# A nanobody against an EthD domain-containing protein

The target is an EthD domain-containing protein from the fungal family Aspergillaceae, possibly a single domain of it. Its site combines hydrophobic strand residues with neighbouring helices and loops that bear both nonpolar and charged groups.

Target sequence: MPFKLLLFVSRLPHISPEAFKSQYEEHITLVKRLAGDTFPLLHKRTYLARTTVDIPPEGATSRNANTPATVLMGQQSDYDYDVIAEITFADQEGFAAFRQKVSAPDAPEAAAELHAHEAKFMDAEKFGIVVVGDVLETKR

Starting nanobody: QVQLVESGGGLVQAGGSLRLSCAASGFTFGYFGLAWYRQAPGKEREWVAAISDTGGSTKYADSVKGRFTISRDNAKNTVYLQMNSLKPEDTAVYYCYVFLLMGYWGQGTQVTVSA

A model of the two together, with the target as the first chain:
Amino acid sequence: MPFKLLLFVSRLPHISPEAFKSQYEEHITLVKRLAGDTFPLLHKRTYLARTTVDIPPEGATSRNANTPATVLMGQQSDYDYDVIAEITFADQEGFAAFRQKVSAPDAPEAAAELHAHEAKFMDAEKFGIVVVGDVLETKR
Amino acid sequence: QVQLVESGGGLVQAGGSLRLSCAASGFTFGYFGLAWYRQAPGKEREWVAAISDTGGSTKYADSVKGRFTISRDNAKNTVYLQMNSLKPEDTAVYYCYVFLLMGYWGQGTQVTVSA
């Protein structure tokens, strides 16, 4: 059975949404290079639509006071993350192999390189990971 | 909040032993392997040992094989590093590390091995 995760990733407060997207896409390229054959079967990024405004909308958090999400229903504070990444492995063993490879003894410089890059744009205090249950689709 | 808190460092004579602990919180501990790294003054941080999520697999840098043992207690959310036959070249700040698809480091604990 596939093993799938959702990652909720937020930019550092001083980074623009556009700069964050550029850095995160570069980061995925770095991860793919380091992971080699252990890279997930799918790494899908879904970025929230944000605009730049002079006047913060009601309920905006400090991090997104001038970069609100386009919220059609709900609160601005519910949408402080910038991207949802969907990551798929063939099974839990594939997930373990990926973690081993990018954080592993065989490539100790990889952990340092990943951390140095992450620190430039990702907010470690606003990072979440959840295991996906069933994925069901209905197509027209 | 993810936290990794190292303890057990100190000053020890060559040939001595120390046991480091890393207490982890803020994530589902049993899903993740952890590692120990060390950094001597003026040097890059280097990997020392790693342990799988279940503890069933361990790996060691060549410089510490046979002297250091990594272990974990998943009931206590803690990883250990037993360091025996310590040498002056083992002097460093020792860091606990976990890859939660993002790298997280502890604050480090100083180990000083005198000749």
């Amino acid at each position: 059975m596939p093993f799938k995760l959702l990652l909720f990733v937020s930019r550092l407060p001083h980074i623009s949404p556009e700069a964050f997207k550029s850095q995160y896409e570069e980061h995925i390229t770095l991860v793919k290079r380091l992971a080699g054959d252990t890279f997930p079967l799918l790494h899908k990024r879904t970025y929230l639509a944000r605009t730049t405004v002079d006047i913060p909308p009601e309920g905006a958090t400090s991090r997104n006071a001038n970069t609100p999400a386009t919220v059609l229903m709900g609160q601005q504070s519910d949408y402080d993350y910038d991207v949802i990444a969907e990551i798929t492995f063939a099974d839990q063993e594939g997930f373990a192999a990926f973690r081993q490879k990018v954080s592993a003894p065989d490539a100790p410089e990889a952990a340092a390189e990943l951390h140095a890059h992450e620190a430039k744009f990702m907010d470690a205090e606003k990072f979440g990971i959840v295991v996906v249950g069933d994925v069901l689709e209905t197509k027209r | 909040q993810v936290q990794l808190v190292e303890s057990g460092g100190g000053l020890v004579q060559a040939g001595g032993s120390l046991r480091l602990s890393c207490a982890a919180s803020g994530f589902t501990f049993g899903y993740f392997g952890l590692a120990w790294y060390r950094q001597a003054p003026g040097k890059e941080r280097e990997w020392v040992a790693a342990i799988s999520d279940t503890g069933g697999s361990t790996k060691y840098a060549d410089s510490v094989k046979g002297r250091f043992t990594i272990s974990r207690d998943n009931a206590k959310n803690t990883v250990y590093l037993q360091m025996n036959s310590l040498k002056p070249e083992d002097t460093a700040v020792y860091y606990c590390y976990v890859f939660l698809l993002m790298g997280y480091w502890g604050q480090g604990t100083q180990v000083t091995v005198s000749a």

Every structure and binding outcome here is predicted by computation, not measured. Numbering is sequential along each chain rather than by an antibody scheme, and all swaps are in the binder.

## The binding loops and the target's helices and strands

Round 1 applies p.Phe32Tyr + p.Asp53Thr + p.Tyr97Phe to the starting design. Binder Phe32 (CDR1) rests against target Phe95 and Arg99, binder Asp53 (CDR2) grazes that arginine, and binder Tyr97 (CDR3) meets target Ser103 and Ala111. The variant ranks far worse and is dropped. It has no reliably modelled placement, so contacts cannot show which swap is responsible.

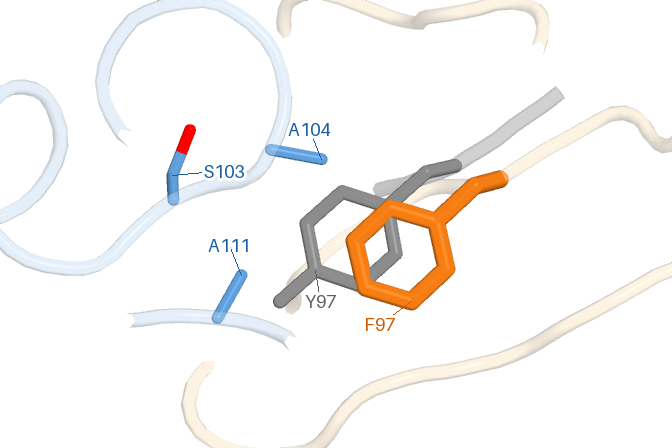
The p.Tyr97Phe swap, old side chain gray and new orange, with target Ser103, Ala104 and Ala111 in blue. Here and below, any dashes link polar atoms that lie close in one sampled model; the text goes by what most predictions agree on, which may be fewer bonds.

Round 2 tries p.Leu101Phe in CDR3, where leucine sits among target Leu7, Phe95, Phe98 and Ile129. Predicted affinity is about the same, and leucine stays. The ring trades target Ile129 for Leu5, Ile87 and Phe89, while binder Phe99 loses target Arg99. This hydrophobic pocket seems to accept extra bulk without rewarding it.

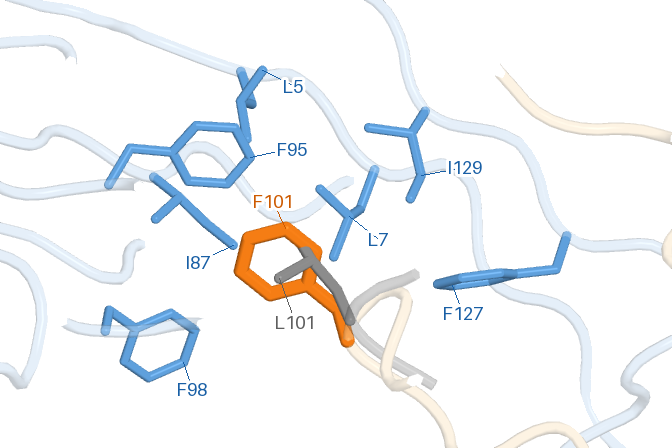
The p.Leu101Phe swap among target Leu5, Leu7, Ile87, Phe95 and Phe98.

Round 3 combines p.Tyr31Trp + p.Asp53Gln + p.Gly103Ser. Binder Tyr31 (CDR1) touches target Phe3 and has a backbone hydrogen bond to target Arg99, which binder Asp53 skims. Binder Gly103 (CDR3) has a backbone hydrogen bond to target Glu118. The combination ranks better and becomes the current lead.

Both backbone bonds persist. The tryptophan additionally reaches target Gln92, Phe95 and Val131, the serine adds a hydrogen bond to target Glu118 and contact with target His115, and the glutamine remains peripheral. Broader aromatic coverage and the added bond could both help, but neither is isolated.

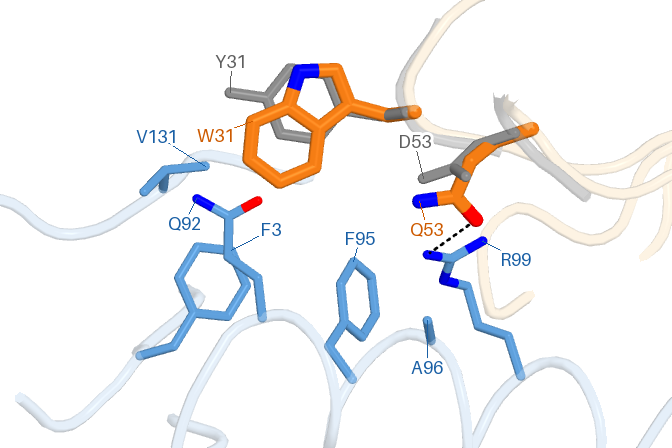
The p.Tyr31Trp and p.Asp53Gln swaps with target Phe3, Gln92, Phe95, Arg99 and Val131.

## CDR3 and the surface around target Glu118

Round 4 makes p.Phe99Trp, replacing a ring that lies against target Val102, Ser103 and Leu114. Predicted affinity is higher, so the swap is carried forward. Tryptophan keeps those neighbours, adds target Val31, Phe98 and Arg99, and hydrogen-bonds to target Glu118. The indole probably fills the space more fully while supplying an NH donor that phenylalanine lacks.

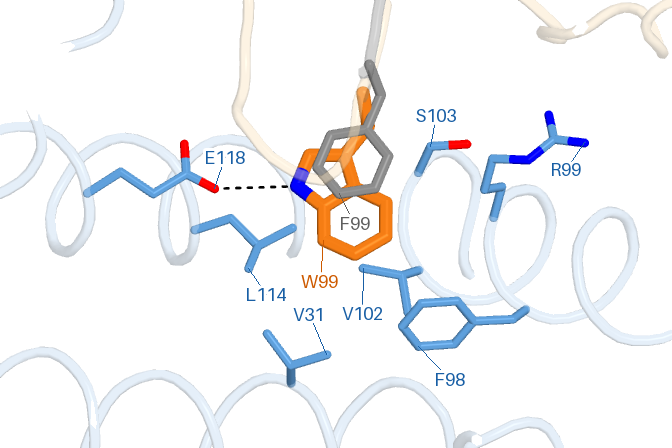
The p.Phe99Trp swap with target Val31, Phe98, Val102, Leu114 and Glu118.

In round 5, p.Trp99Met replaces that indole, which spans the helical surface from target Phe98 to Glu118. This design ranks far worse, and tryptophan is retained. Methionine holds only target Val102, Ser103 and Leu114, and binder Ser103 loses a hydrogen bond to target Glu118. Despite gains elsewhere, a flexible chain apparently cannot replace a broad ring.

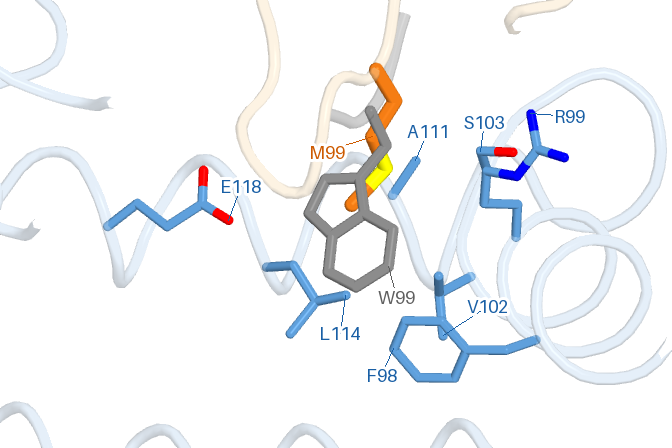
The p.Trp99Met swap with target Phe98, Val102, Ser103, Leu114 and Glu118.

Round 6 introduces p.Met102Glu, where methionine lies along target Met122, Asp123, Ala124 and Phe127. Predicted affinity is lower than the current lead's. Glutamate keeps only target Met122 and Phe127 and sits near target Glu118, so charge repulsion and reduced nonpolar contact are likely costs.

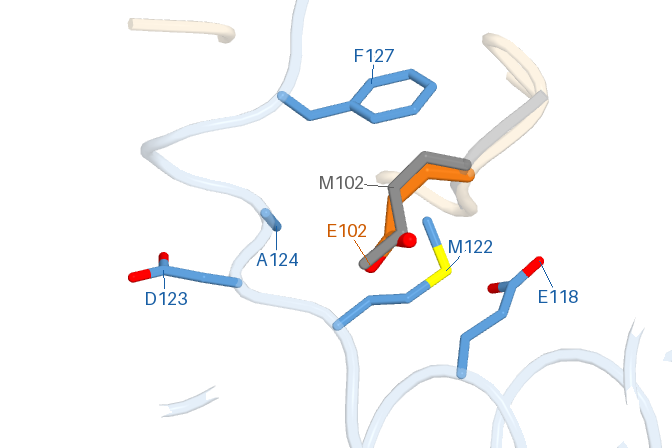
The p.Met102Glu swap beside target Glu118, Met122 and Phe127.

Round 7 tests p.Ser103Arg at the binder serine that touches target His115 and hydrogen-bonds to target Glu118. It ranks worse, and serine stays. Arginine reaches target Ala119 and bonds to the backbone of target His115, but keeps only the backbone bond to the glutamate. Although contacts form elsewhere, binder Trp99 loses target Ser103 and Leu114, suggesting that the long side chain disturbs how CDR3 sits.

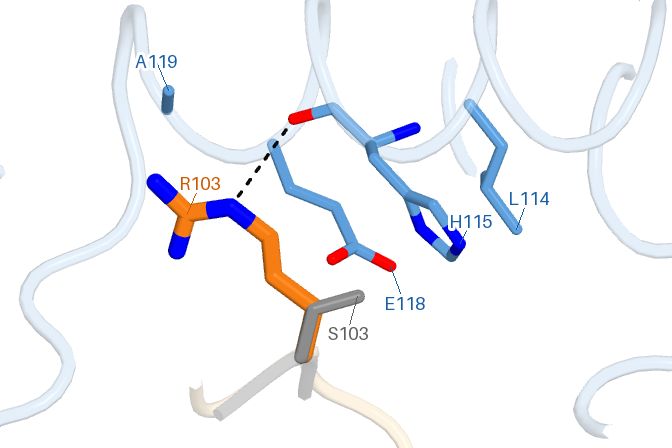
The p.Ser103Arg swap with target Leu114, His115, Glu118 and Ala119.

## CDR2, CDR3 and their neighbours

Round 8 brings p.Phe32Tyr + p.Ser57Val + p.Leu101Ile. Binder Phe32 contacts target Arg99, binder Ser57 (CDR2) brushes target Gln100, and binder Leu101 meets target Leu7, Phe95, Phe98 and Arg99. With lower predicted affinity, the set is discarded. Tyrosine keeps the arginine contact, valine finds target Pro105, and isoleucine exchanges target Arg99 for Phe127 and Ile129. These contacts do not readily explain the decline.

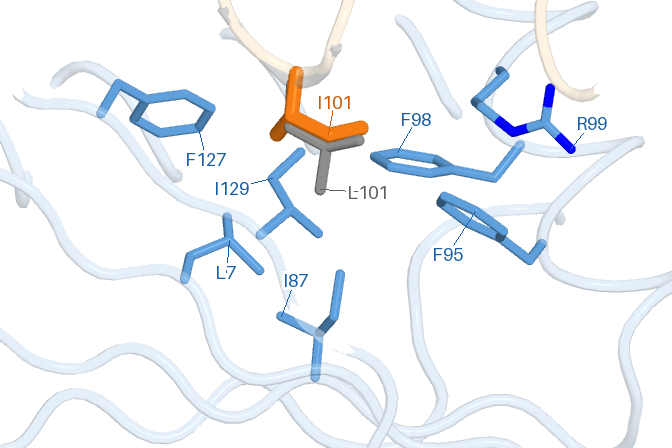
The p.Leu101Ile swap among target Leu7, Phe95, Phe98, Phe127 and Ile129.

Round 9, p.Gln53Asp, restores the starting residue where glutamine lightly contacts target Ala96 and Arg99. The ranking is essentially unchanged, and glutamine remains. Aspartate forms a salt bridge with target Arg99, whose benefit may be offset by the cost of stripping water from the charges.

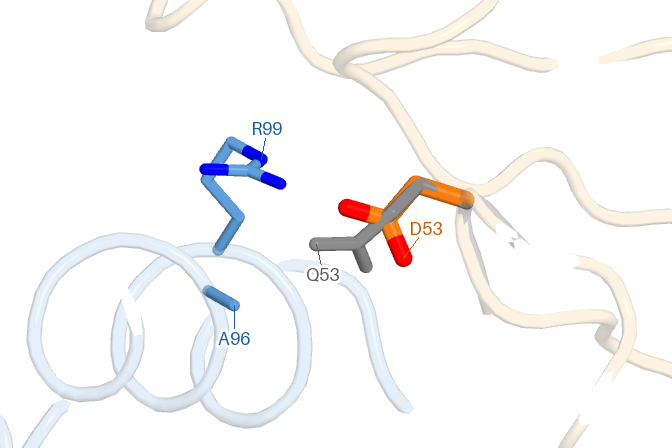
The p.Gln53Asp swap near target Ala96 and Arg99.

Round 10 puts p.Met102Arg where methionine follows target Met122 through Ala124 and touches target Phe127. Predicted affinity holds about level, and methionine stays. Arginine retains most of those contacts and forms a salt bridge with target Glu118, but binder Trp99 loses its bond to that glutamate and its contact with target Leu114. One interaction may simply replace another.

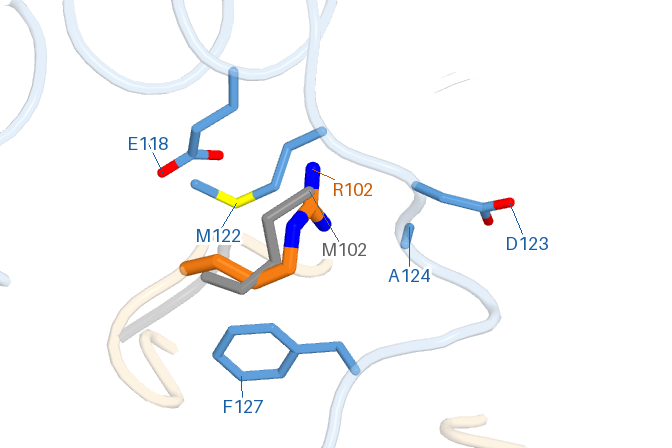
The p.Met102Arg swap with target Glu118, Met122, Ala124 and Phe127.

Round 11 takes p.Ser57Val alone, at the serine that just reaches target Gln100. It ranks alongside the current lead and is not adopted. Valine makes no consistent target contact, which suggests that round 8's decline involves the other swaps or their combination.

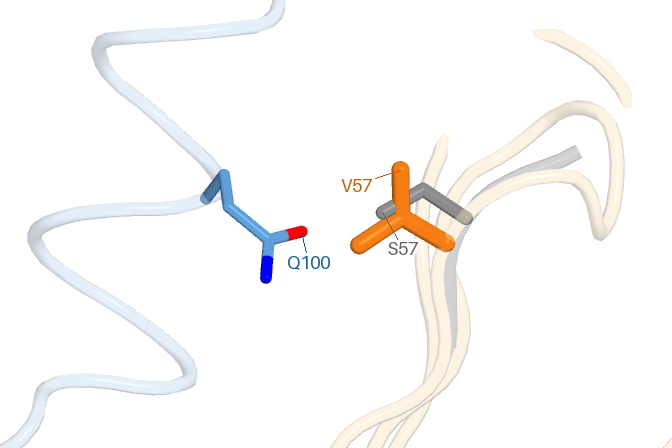
The p.Ser57Val swap near target Gln100.

In round 12, p.Tyr104Phe alters a CDR3 tyrosine that leans on target Ala124 and hydrogen-bonds to its backbone. Predicted affinity is similar, and tyrosine is kept. Phenylalanine loses the bond but touches both target Ala124 and Phe127, so the hydroxyl appears dispensable.

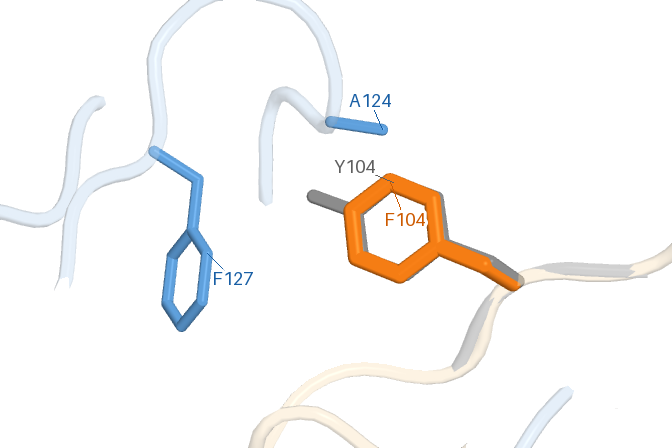
The p.Tyr104Phe swap beside target Ala124 and Phe127.

## CDR1 and CDR3 across the site

Round 13 makes p.Gly33Asp in CDR1, where glycine scarcely reaches target Arg99. The design ranks better and becomes the current lead. Aspartate lies against target Arg99 and Ser103 and forms a salt bridge with the arginine, which binder Gln53 now hydrogen-bonds as well. Since aspartate at binder position 53 brings no gain, the placement of the charge probably matters.

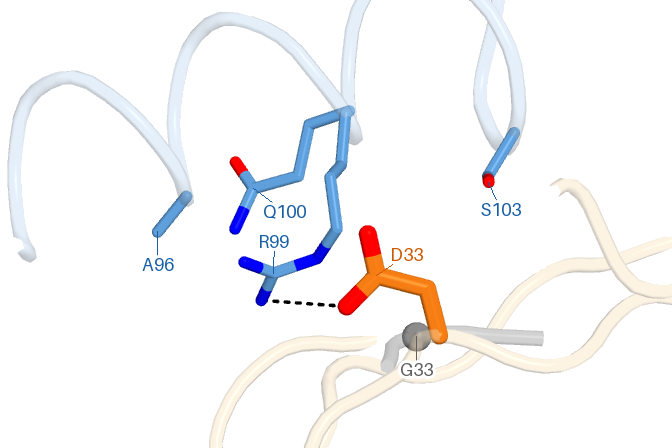
The p.Gly33Asp swap with target Ala96, Arg99, Gln100 and Ser103.

Round 14 tries p.Met102Ile, with methionine still meeting target Met122, Asp123, Ala124 and Phe127. Predicted affinity comes out lower, so the swap is dropped. Isoleucine exchanges target Asp123 for Glu118 and keeps the rest. That small shift explains little, though a shorter, branched chain may fit less well than methionine or arginine.

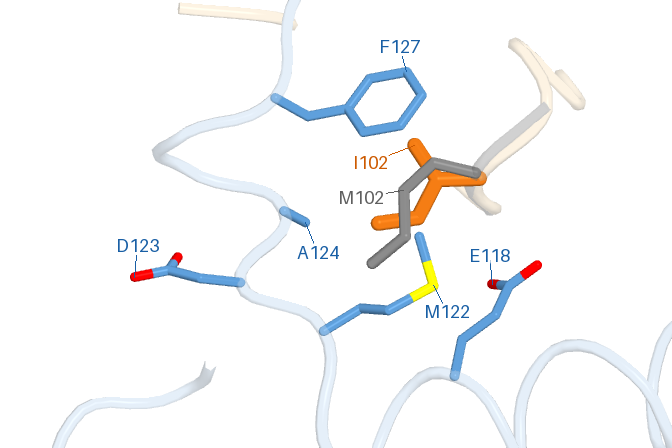
The p.Met102Ile swap with target Glu118, Met122, Asp123 and Phe127.

Round 15 combines p.Trp31Tyr + p.Leu100Met + p.Met102Ser. Binder Trp31 covers target Phe3, Gln92 and Val131, binder Leu100 (CDR3) grazes target Phe127 and Ile129, and binder Met102 lines target Met122 through Ala124 and Phe127. The variant ranks far worse and is set aside. Tyrosine makes only a backbone hydrogen bond to target Arg99, the new methionine stays marginal, and serine keeps just target Met122 and Phe127. Lost packing at binder positions 31 and 102 is a plausible cause, but their shares cannot be separated.

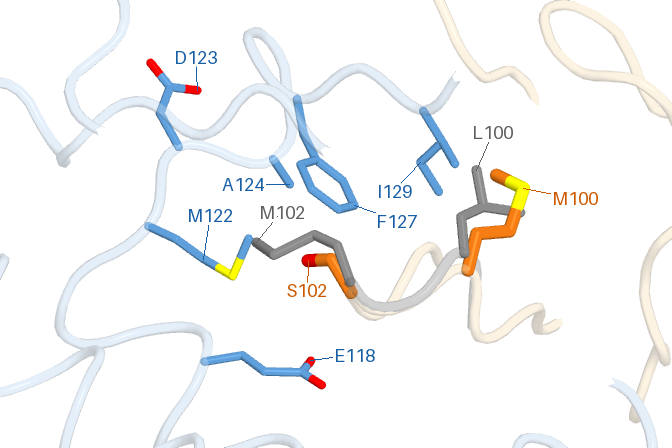
The p.Met102Ser and p.Leu100Met swaps with target Met122, Ala124, Phe127 and Ile129.

## The whole interface

The best design comes from round 13 and carries p.Tyr31Trp + p.Gly33Asp + p.Asp53Gln + p.Phe99Trp + p.Gly103Ser. It ranks far better than the start, with a confidently predicted interface.

Final sequence: QVQLVESGGGLVQAGGSLRLSCAASGFTFGWFDLAWYRQAPGKEREWVAAISQTGGSTKYADSVKGRFTISRDNAKNTVYLQMNSLKPEDTAVYYCYVWLLMSYWGQGTQVTVSA

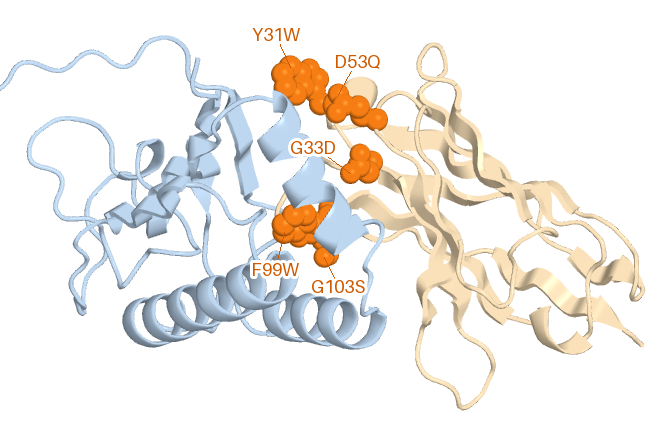
The final complex, target pale blue and binder pale orange, with side chains that differ from the start as orange spheres.

The predictions favor a hydrophobic CDR3 core flanked by well-placed polar partners for target Arg99 and Glu118. The clearest support is for binder Trp99, a large ring that also donates a hydrogen bond, and binder Asp33, an acid facing the arginine. Binder position 101 suits leucine or phenylalanine, and 102 suits a long, unbranched chain such as methionine or arginine. Binder Trp31 and the small, polar Ser103 are favored together, though their individual gains are unresolved.

Binder positions 53, 57 and 104 tolerate the single swaps tried. The predictions disfavor giving up the ring at binder position 99, placing an acid or a short, branched chain at 102, and putting bulky arginine at 103.